# Side-chain swaps in an antibody Fv against a bacterial abortive infection protein

The target was a bacterial abortive infection protein-like C-terminal domain-containing protein.

Target sequence: MEKLKELIQQYHRWQGLKDYVEKIEYFKTFDFPSAIGNAKALIESICKTILDEQKTYEYKTNDSVNKLVTETIKTLNINLTNGVATFGSGLITASQNLGELRNRIDTSSHGQSLLTSKDNQIEELTAYFLISSVELIACFLIKYYEIEHPRKQQEKEILFTDFEDFNLYLDTEYGNANIAGLFYATSETLFLIDKIAYQTKYQEYLGSQNETN

Starting Fv, with heavy (HC) and light (LC) chains each numbered sequentially: VH: DVQLQESGPSLVKPSQTLSLTCSVTGDSITLYAWSWIRKFPGNRLEYMGYVLIDGSTNYNPSLKSRISITRDTSKNQYYLDLNSVTTEDTATYYCANGSGEYWGQGTLVTVSA VL: DIVLTQSPATLSVTPGNSVSLSCRASQSISFLFHWYQQKSHESPRLLIKYKDERVSGIPSRFRGRGRGTRFRLSINSVETEDFGMYFCQQLSVDPSTFGGGTKLEIK

Predicted structure:
Amino acid sequence: MEKLKELIQQYHRWQGLKDYVEKIEYFKTFDFPSAIGNAKALIESICKTILDEQKTYEYKTNDSVNKLVTETIKTLNINLTNGVATFGSGLITASQNLGELRNRIDTSSHGQSLLTSKDNQIEELTAYFLISSVELIACFLIKYYEIEHPRKQQEKEILFTDFEDFNLYLDTEYGNANIAGLFYATSETLFLIDKIAYQTKYQEYLGSQNETN
Amino acid sequence: DVQLQESGPSLVKPSQTLSLTCSVTGDSITLYAWSWIRKFPGNRLEYMGYVLIDGSTNYNPSLKSRISITRDTSKNQYYLDLNSVTTEDTATYYCANGSGEYWGQGTLVTVSA
Amino acid sequence: DIVLTQSPATLSVTPGNSVSLSCRASQSISFLFHWYQQKSHESPRLLIKYKDERVSGIPSRFRGRGRGTRFRLSINSVETEDFGMYFCQQLSVDPSTFGGGTKLEIK
């Protein structure tokens, strides 16, 4: 789960997931039911963190992992094209299979053994793919959330109307942005797309105004 | 419930091979790593080794090449072979899953001429 | 090998009092650390797995904590069924090793 470990290190918000990742990596070779349980808990923790911070859905203690993923995808307002819609549908399906596999393993521990060694090999392979899918789901949710919701200290609240002279400068200097045949003011486009770049350009603008005088 | 039962001889002569079987019921042995642990007179516990879910093994270096742990997934059993035993191998032998959540009852094996 | 040193070797306690058992590792270990209870003529019973996770059915008076090289098992309000041997185990570095044990006995 190396990609997920990198994301956890990169974003302080997610560093509490480290224990889940360590347990999953250990249990996949030592205790497969525990690997699945920690994989499920990892996804639930990500979803609950996003849902709590966005305050969009009040999850219940008996909500399935599939329900939590579904509500989290809605909360992130992921507008899906054909390919992305298929991928999002696959994430929801993978999360449902994770929940169902955990229930099946729990039922088998009540005195029913798994089938022959051939069937055991197929189940092992299926569970391996489910653990890999968990990393994919986790990385997608974390990365998407962090792109849309960076830390508050890095994203300072500014009002577009507070910079009227600078907005005029940007629009005069760079003209309009053309996005899919629609024209937008460069100042407004930059403000909406990349506020950090907007603020950087503002500081450059302030410097150039002082030097001209 | 997962249950483990050791079986094998209670008396083994020096230089012979100690062979034990652990029979597992209640779940498939393919879902866990499995280990052998022994308790010497005087309450010292020694972890002997384990077999992983994928069938690979890891052995305590103190047992060198004397130890072998194998499994038969069709019988839901795994095995300990300890070669060239001496009186110092007299102990109670336990089978357990890798996490130590499930243990057998233990079997006393005495190595004596 | 990682040496686990348990202290005290024997701990005498009156039922109702609380105790803490110590296990010290010769080098830093991960979360792969367990506590067991073993009564006479019984197999070891896992109490606390992975430093601080109580096994299902273990009373809440048992609590594990620690990190690095220092680990403790706390028993709040000791009951008569709690007397026996306690072992720590590390699985962080192969080969796995056990502590020498602490005997908990009635005062």

All structures and binding effects described here were computed rather than measured.

## Round 1: LC Leu91Met

LC Leu91, in CDR-L3, only grazed target Tyr26. For binding to the target, Leu91Met was predicted to be inconsequential. The flexible methionine reached target Phe30, apparently to little advantage, and the starting design remained the parent.

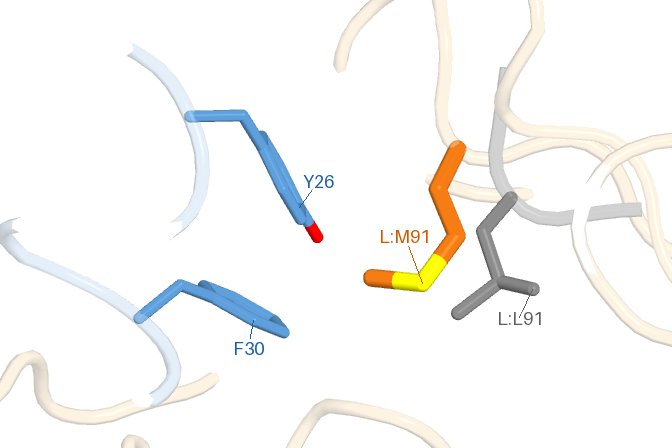
LC Leu91Met beside target Tyr26 and Phe30, with the old side chain gray, the new one orange and target residues blue. The close-ups each come from a single predicted structure, whose polar contacts are dashed; the discussion ignores those that don't recur across predictions.

## Round 2: HC Gly26Arg and Ser99Gly

HC Gly26, in CDR-H1, had no stable target contact, while HC Ser99, in CDR-H3, brushed target Asp31. The variant was expected to bind on par with the parent and was set aside. Arg26 found no steady partner and Gly99 only skimmed target Phe30, so little seemed gained or lost.

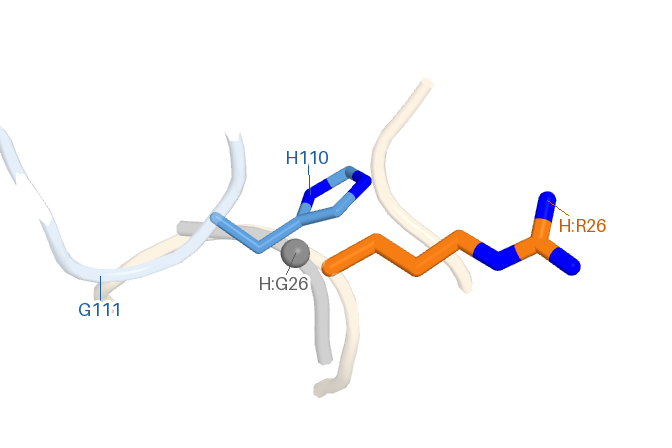
HC Gly26Arg near target His110 and Gly111.

## Round 3: HC Thr30Asn

HC Thr30, in CDR-H1, made no lasting contact with the target. When introduced into the parent, Thr30Asn had no appreciable effect on predicted binding and was not kept. The pose moved, but asparagine remained equally unengaged.

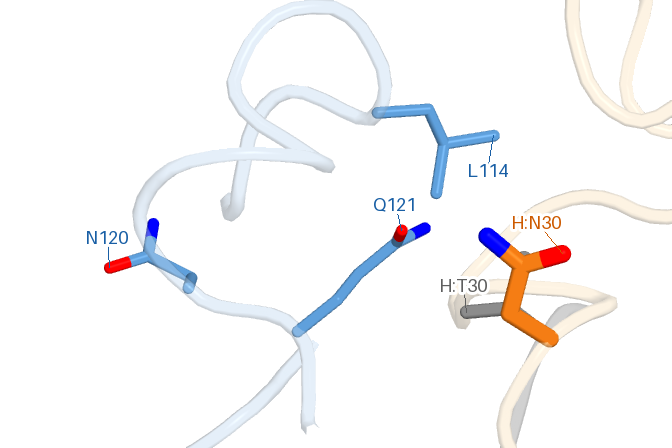
HC Thr30Asn near target Leu114, Asn120 and Gln121.

## Round 4: HC Ala33Pro and Gly98Arg

HC Ala33, in CDR-H1, lay against target Phe30 and shared a backbone hydrogen bond with it. HC Gly98, in CDR-H3, grazed the same residue. With both swaps present, the modelled hold on the target loosened drastically, and the pair was rejected.

No reliable pose emerged. Proline lacks a backbone NH and may have disrupted the hydrogen bond, while arginine may have crowded Phe30, but their effects could not be separated.

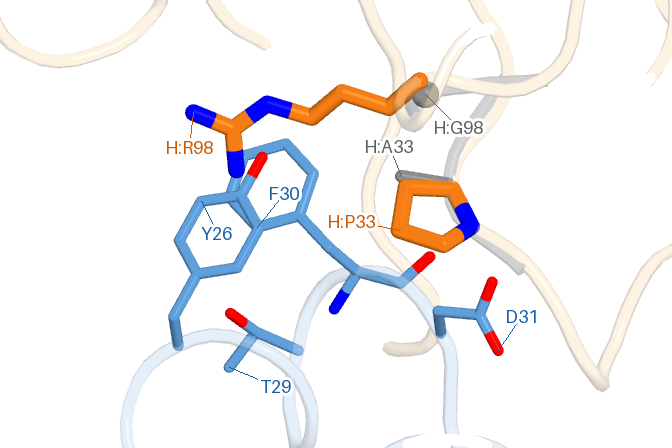
HC Ala33Pro and Gly98Arg overlaid on the parent's pose, with target Tyr26, Thr29, Phe30 and Asp31.

## Round 5: HC Tyr50Asp and Gly98Asp

HC Tyr50, in CDR-H2, rested on target Phe30, which HC Gly98 lightly touched. For predicted binding, the two swaps were very harmful and were discarded. The complex could not be modelled with confidence. Losing an aromatic partner and placing two carboxylates beside a nonpolar ring were both plausible causes.

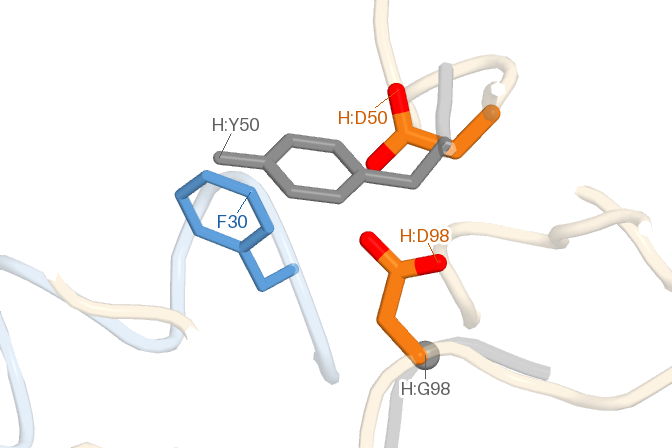
HC Tyr50Asp and Gly98Asp with target Phe30.

## Round 6: HC Ile53Tyr and LC Tyr50Ala

HC Ile53, in CDR-H2, packed against target residues Thr29 through Phe32 and formed a backbone hydrogen bond with Thr29. LC Tyr50, in CDR-L2, leaned on target Phe27. The variant was expected to bind far more weakly than the parent and was dropped.

Its placement on the target was uncertain. Tyrosine may have fitted poorly in isoleucine's space, and alanine was probably too short to cover Phe27.

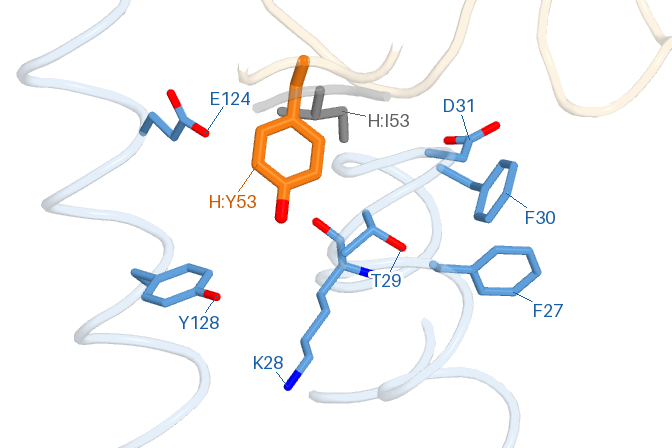
HC Ile53Tyr overlaid on the parent's pose, with target Phe27 through Asp31, Glu124 and Tyr128.

## Round 7: HC Ser99Thr

HC Ser99 had only a marginal contact with target Asp31. Introducing Ser99Thr improved predicted binding, and this variant became the parent. In a shifted pose, threonine packed against target Phe27. Its extra methyl group probably offered the aromatic patch a nonpolar surface that serine and glycine lacked.

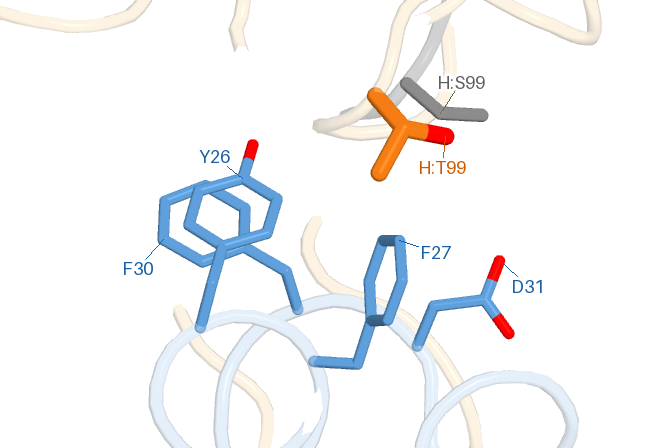
HC Ser99Thr with target Tyr26, Phe27, Phe30 and Asp31, the old binder overlaid on the new pose.

## Round 8: HC Asp54Asn

HC Asp54, in CDR-H2, just reached target Glu124. With Asp54Asn present, the computed grip held steady, and the parent was retained. Asparagine touched Glu124 just as lightly, perhaps too lightly for removing a like charge to matter.

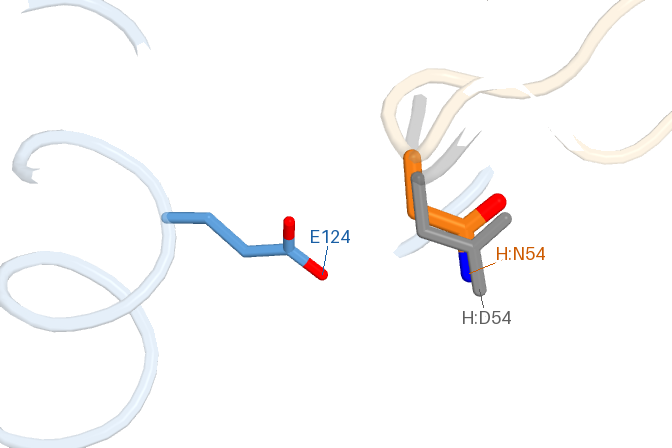
HC Asp54Asn with target Glu124.

## Round 9: HC Leu52Thr

HC Leu52, in CDR-H2, lay against target Thr29 and Phe30. For binding to the target, Leu52Thr was predicted to be beneficial, and it joined Thr99 in the parent. The pose shifted, yet threonine touched the same two residues, so the contacts did not explain the gain. A smaller side chain may have let the loop settle more comfortably.

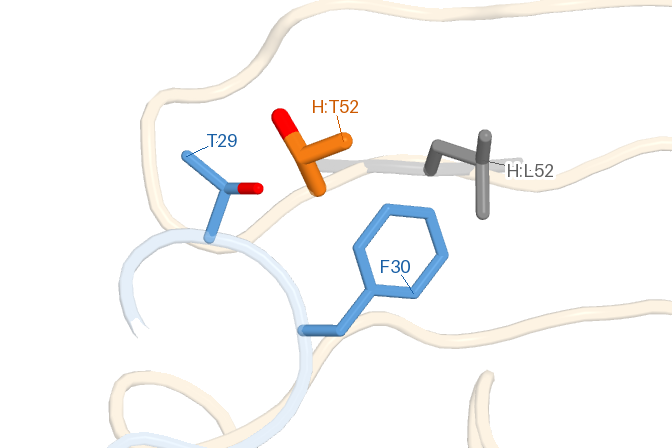
HC Leu52Thr with target Thr29 and Phe30.

## Round 10: HC Asp27Asn

HC Asp27, in CDR-H1, had no consistent target partner. The Asp27Asn variant was expected to bind about as well as the parent and was not adopted. After a change of pose, asparagine merely grazed target Gln112, suggesting a peripheral position.

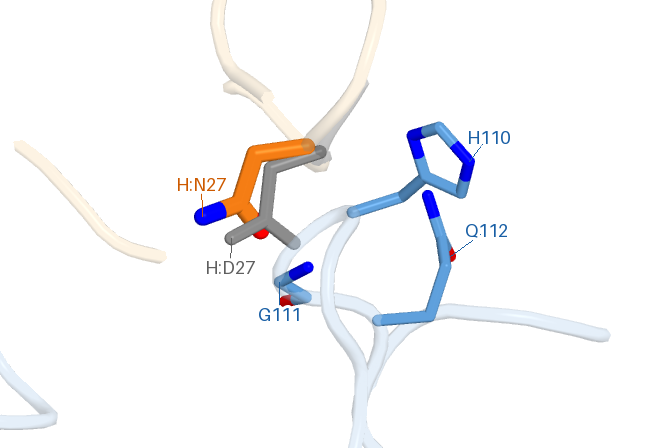
HC Asp27Asn near target His110, Gly111 and Gln112, the old binder overlaid on the new pose.

## Round 11: HC Leu31Ile and Asp54Asn

HC Leu31, in CDR-H1, packed against target Phe32 and shared a backbone hydrogen bond with it. HC Asp54 now brushed target Thr29. Together, the swaps left predicted binding essentially unchanged, and neither was kept.

In the altered pose, Ile31 preserved the hydrogen bond and packed against target Pro33 and Leu115, while Asn54 skimmed Thr29 and Glu124. HC Thr30 gained contact with target Glu123, but HC Thr99 lost the contact it had acquired with target Tyr26. These changes may have cancelled out.

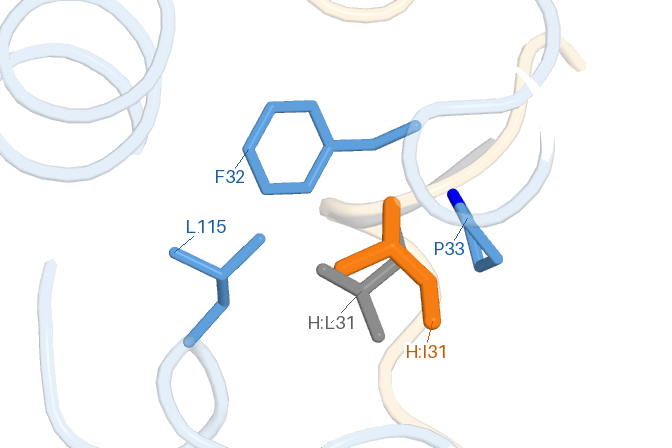
HC Leu31Ile with target Phe32, Pro33 and Leu115, the old binder overlaid on the new pose.

## Round 12: HC Tyr32Trp and Thr52Tyr

HC Tyr32, in CDR-H1, covered target Asp31 and Pro33, while HC Thr52 met target Thr29 and Phe30. With both swaps present, the predicted hold loosened sharply, and the parent stood. No dependable pose was found. Both swaps added bulk at the core of the interface, and either could have obstructed the neighboring backbone hydrogen bonds.

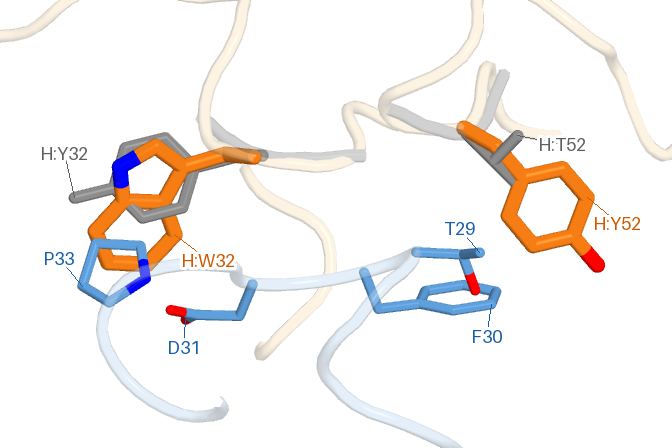
HC Tyr32Trp and Thr52Tyr overlaid on the parent's pose, with target Thr29, Phe30, Asp31 and Pro33.

## Round 13: HC Leu31Ile

HC Leu31, which packed on and hydrogen-bonded to target Phe32, was now changed alone. For predicted binding, Leu31Ile was inconsequential, so leucine stayed. The pose shifted and the packing moved to target Pro33, but the backbone bond survived. Either aliphatic isomer appeared adequate.

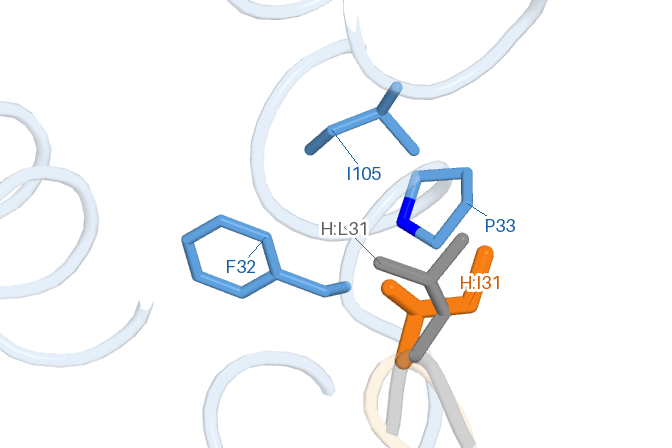
HC Leu31Ile with target Phe32, Pro33 and Ile105, the old binder overlaid on the new pose.

## Round 14: HC Ile53Met and LC Tyr50Ser

HC Ile53 spanned target Thr29 through Phe32, and LC Tyr50 rested on target Phe27. The variant was expected to bind more weakly than the parent and was rejected.

Met53 reproduced isoleucine's contacts, including the backbone bond, whereas Ser50 left Phe27 and only brushed target Lys23. As the pose moved, HC Thr52 lost target Thr29 and Phe30, and HC Thr99 traded target Tyr26 for Asp31. Lost aromatic packing was a likely contributor, although neither swap was tested alone.

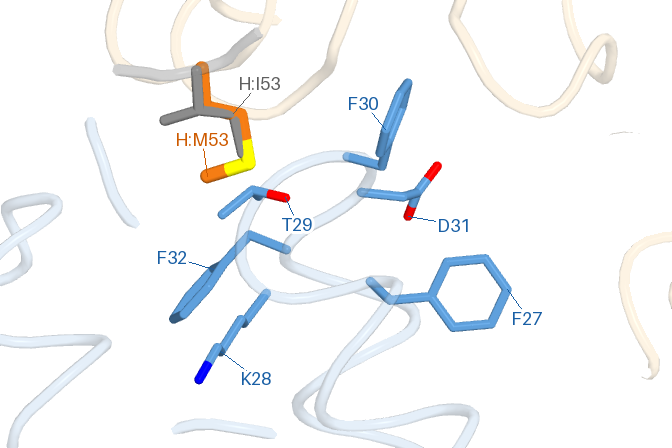
HC Ile53Met with target Phe27 through Phe32, the old binder overlaid on the new pose.

## Round 15: HC Thr30Gln and Ile53Phe

HC Thr30 lacked a steady partner, whereas HC Ile53 touched target Thr29 through Phe32. When introduced together, the swaps severely impaired predicted binding and were discarded.

Gln30 stayed unengaged. Phe53 kept the backbone bond and packed against target Lys28, Thr29 and Phe32, but no longer Phe30 or Asp31. In the shifted pose, HC Thr99 and LC Phe31 both lost target Tyr26. The rigid ring may have displaced the binder, though a contribution from Gln30 could not be excluded.

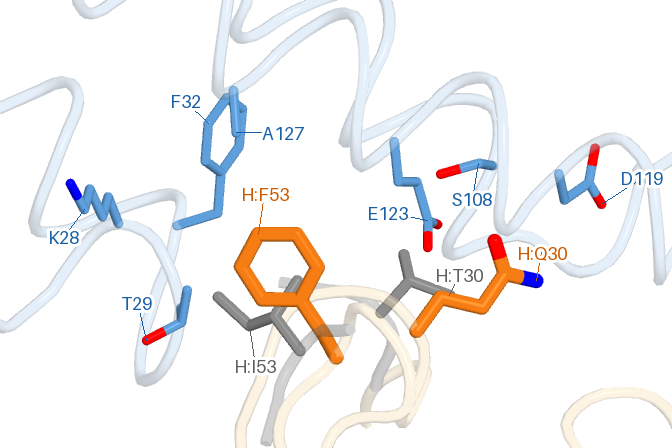
HC Ile53Phe and Thr30Gln with nearby target residues, including Lys28, Thr29, Phe32 and Glu123.

## Round 16: HC Gly98Ala and LC Phe31Trp

HC Gly98 grazed target Tyr26 and Phe30. LC Phe31, in CDR-L1, lay against target Glu22, Lys23 and Tyr26. With both swaps present, the modelled hold tightened, and both were carried forward.

Ala98 packed against Phe30, although HC Thr52 lost that contact as the pose adjusted. Trp31 kept phenylalanine's partners, reached target Phe27 and formed a hydrogen bond to Glu22, presumably through its indole NH. A methyl group may have fitted where arginine and aspartate would not, and the larger ring covered more of the helix, but neither swap could claim the gain alone.

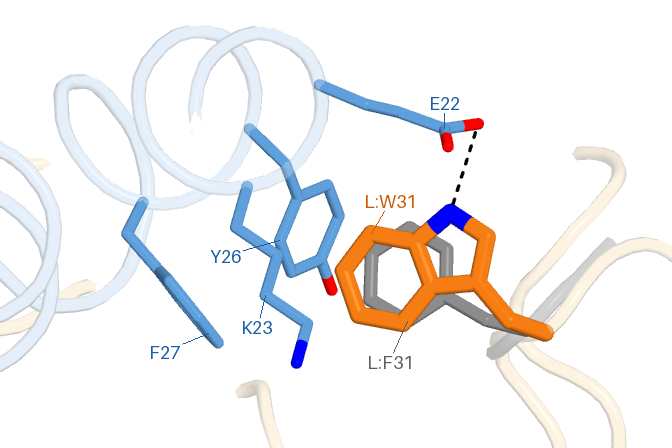
LC Phe31Trp with target Glu22, Lys23, Tyr26 and Phe27, the old binder overlaid on the new pose.

## The resulting design

The best design combined HC Leu52Thr, Gly98Ala and Ser99Thr with LC Phe31Trp. It was predicted to bind far better than the starting Fv, with moderate confidence in the modelled interface.

Final sequence: VH: DVQLQESGPSLVKPSQTLSLTCSVTGDSITLYAWSWIRKFPGNRLEYMGYVTIDGSTNYNPSLKSRISITRDTSKNQYYLDLNSVTTEDTATYYCANATGEYWGQGTLVTVSA VL: DIVLTQSPATLSVTPGNSVSLSCRASQSISWLFHWYQQKSHESPRLLIKYKDERVSGIPSRFRGRGRGTRFRLSINSVETEDFGMYFCQQLSVDPSTFGGGTKLEIK

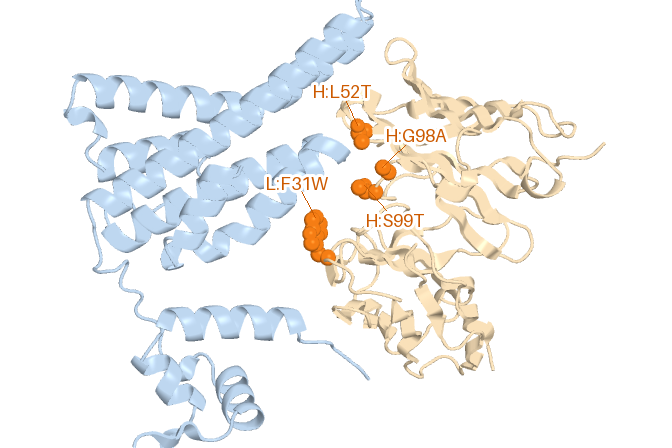
The whole final complex, with the target pale blue, the binder pale orange and side chains differing from the start as orange spheres.

## What this target wants from a binder

The predictions favored nonpolar cover for the target's helical aromatic residues. HC Ala33, Tyr50, Ile53 and Ala98 surrounded Phe30. HC Thr99 and LC Trp31 and Leu32 met Tyr26, while LC Trp31 and Tyr50 covered Phe27. HC Leu31 and Tyr32 extended the packing to target Pro33.

The favored design also retained backbone hydrogen bonds from HC residues 53, 33 and 31 to target Thr29, Phe30 and Phe32, respectively. At the edge, LC Trp31 hydrogen-bonded to target Glu22, and LC Glu53 formed a salt bridge with target Lys23. HC Glu101 remained near the like-charged target Asp31, a possible liability left untested.

The models preferred compact side chains at HC 52, 98 and 99, an aliphatic one at HC 31 and 53, and aromatics at LC 31 and both positions 50. They disfavored variants with proline at HC 33, charge at HC 50 or 98, larger rings at HC 32, 52 or 53, or a small residue at LC 50, although all of these came from paired swaps.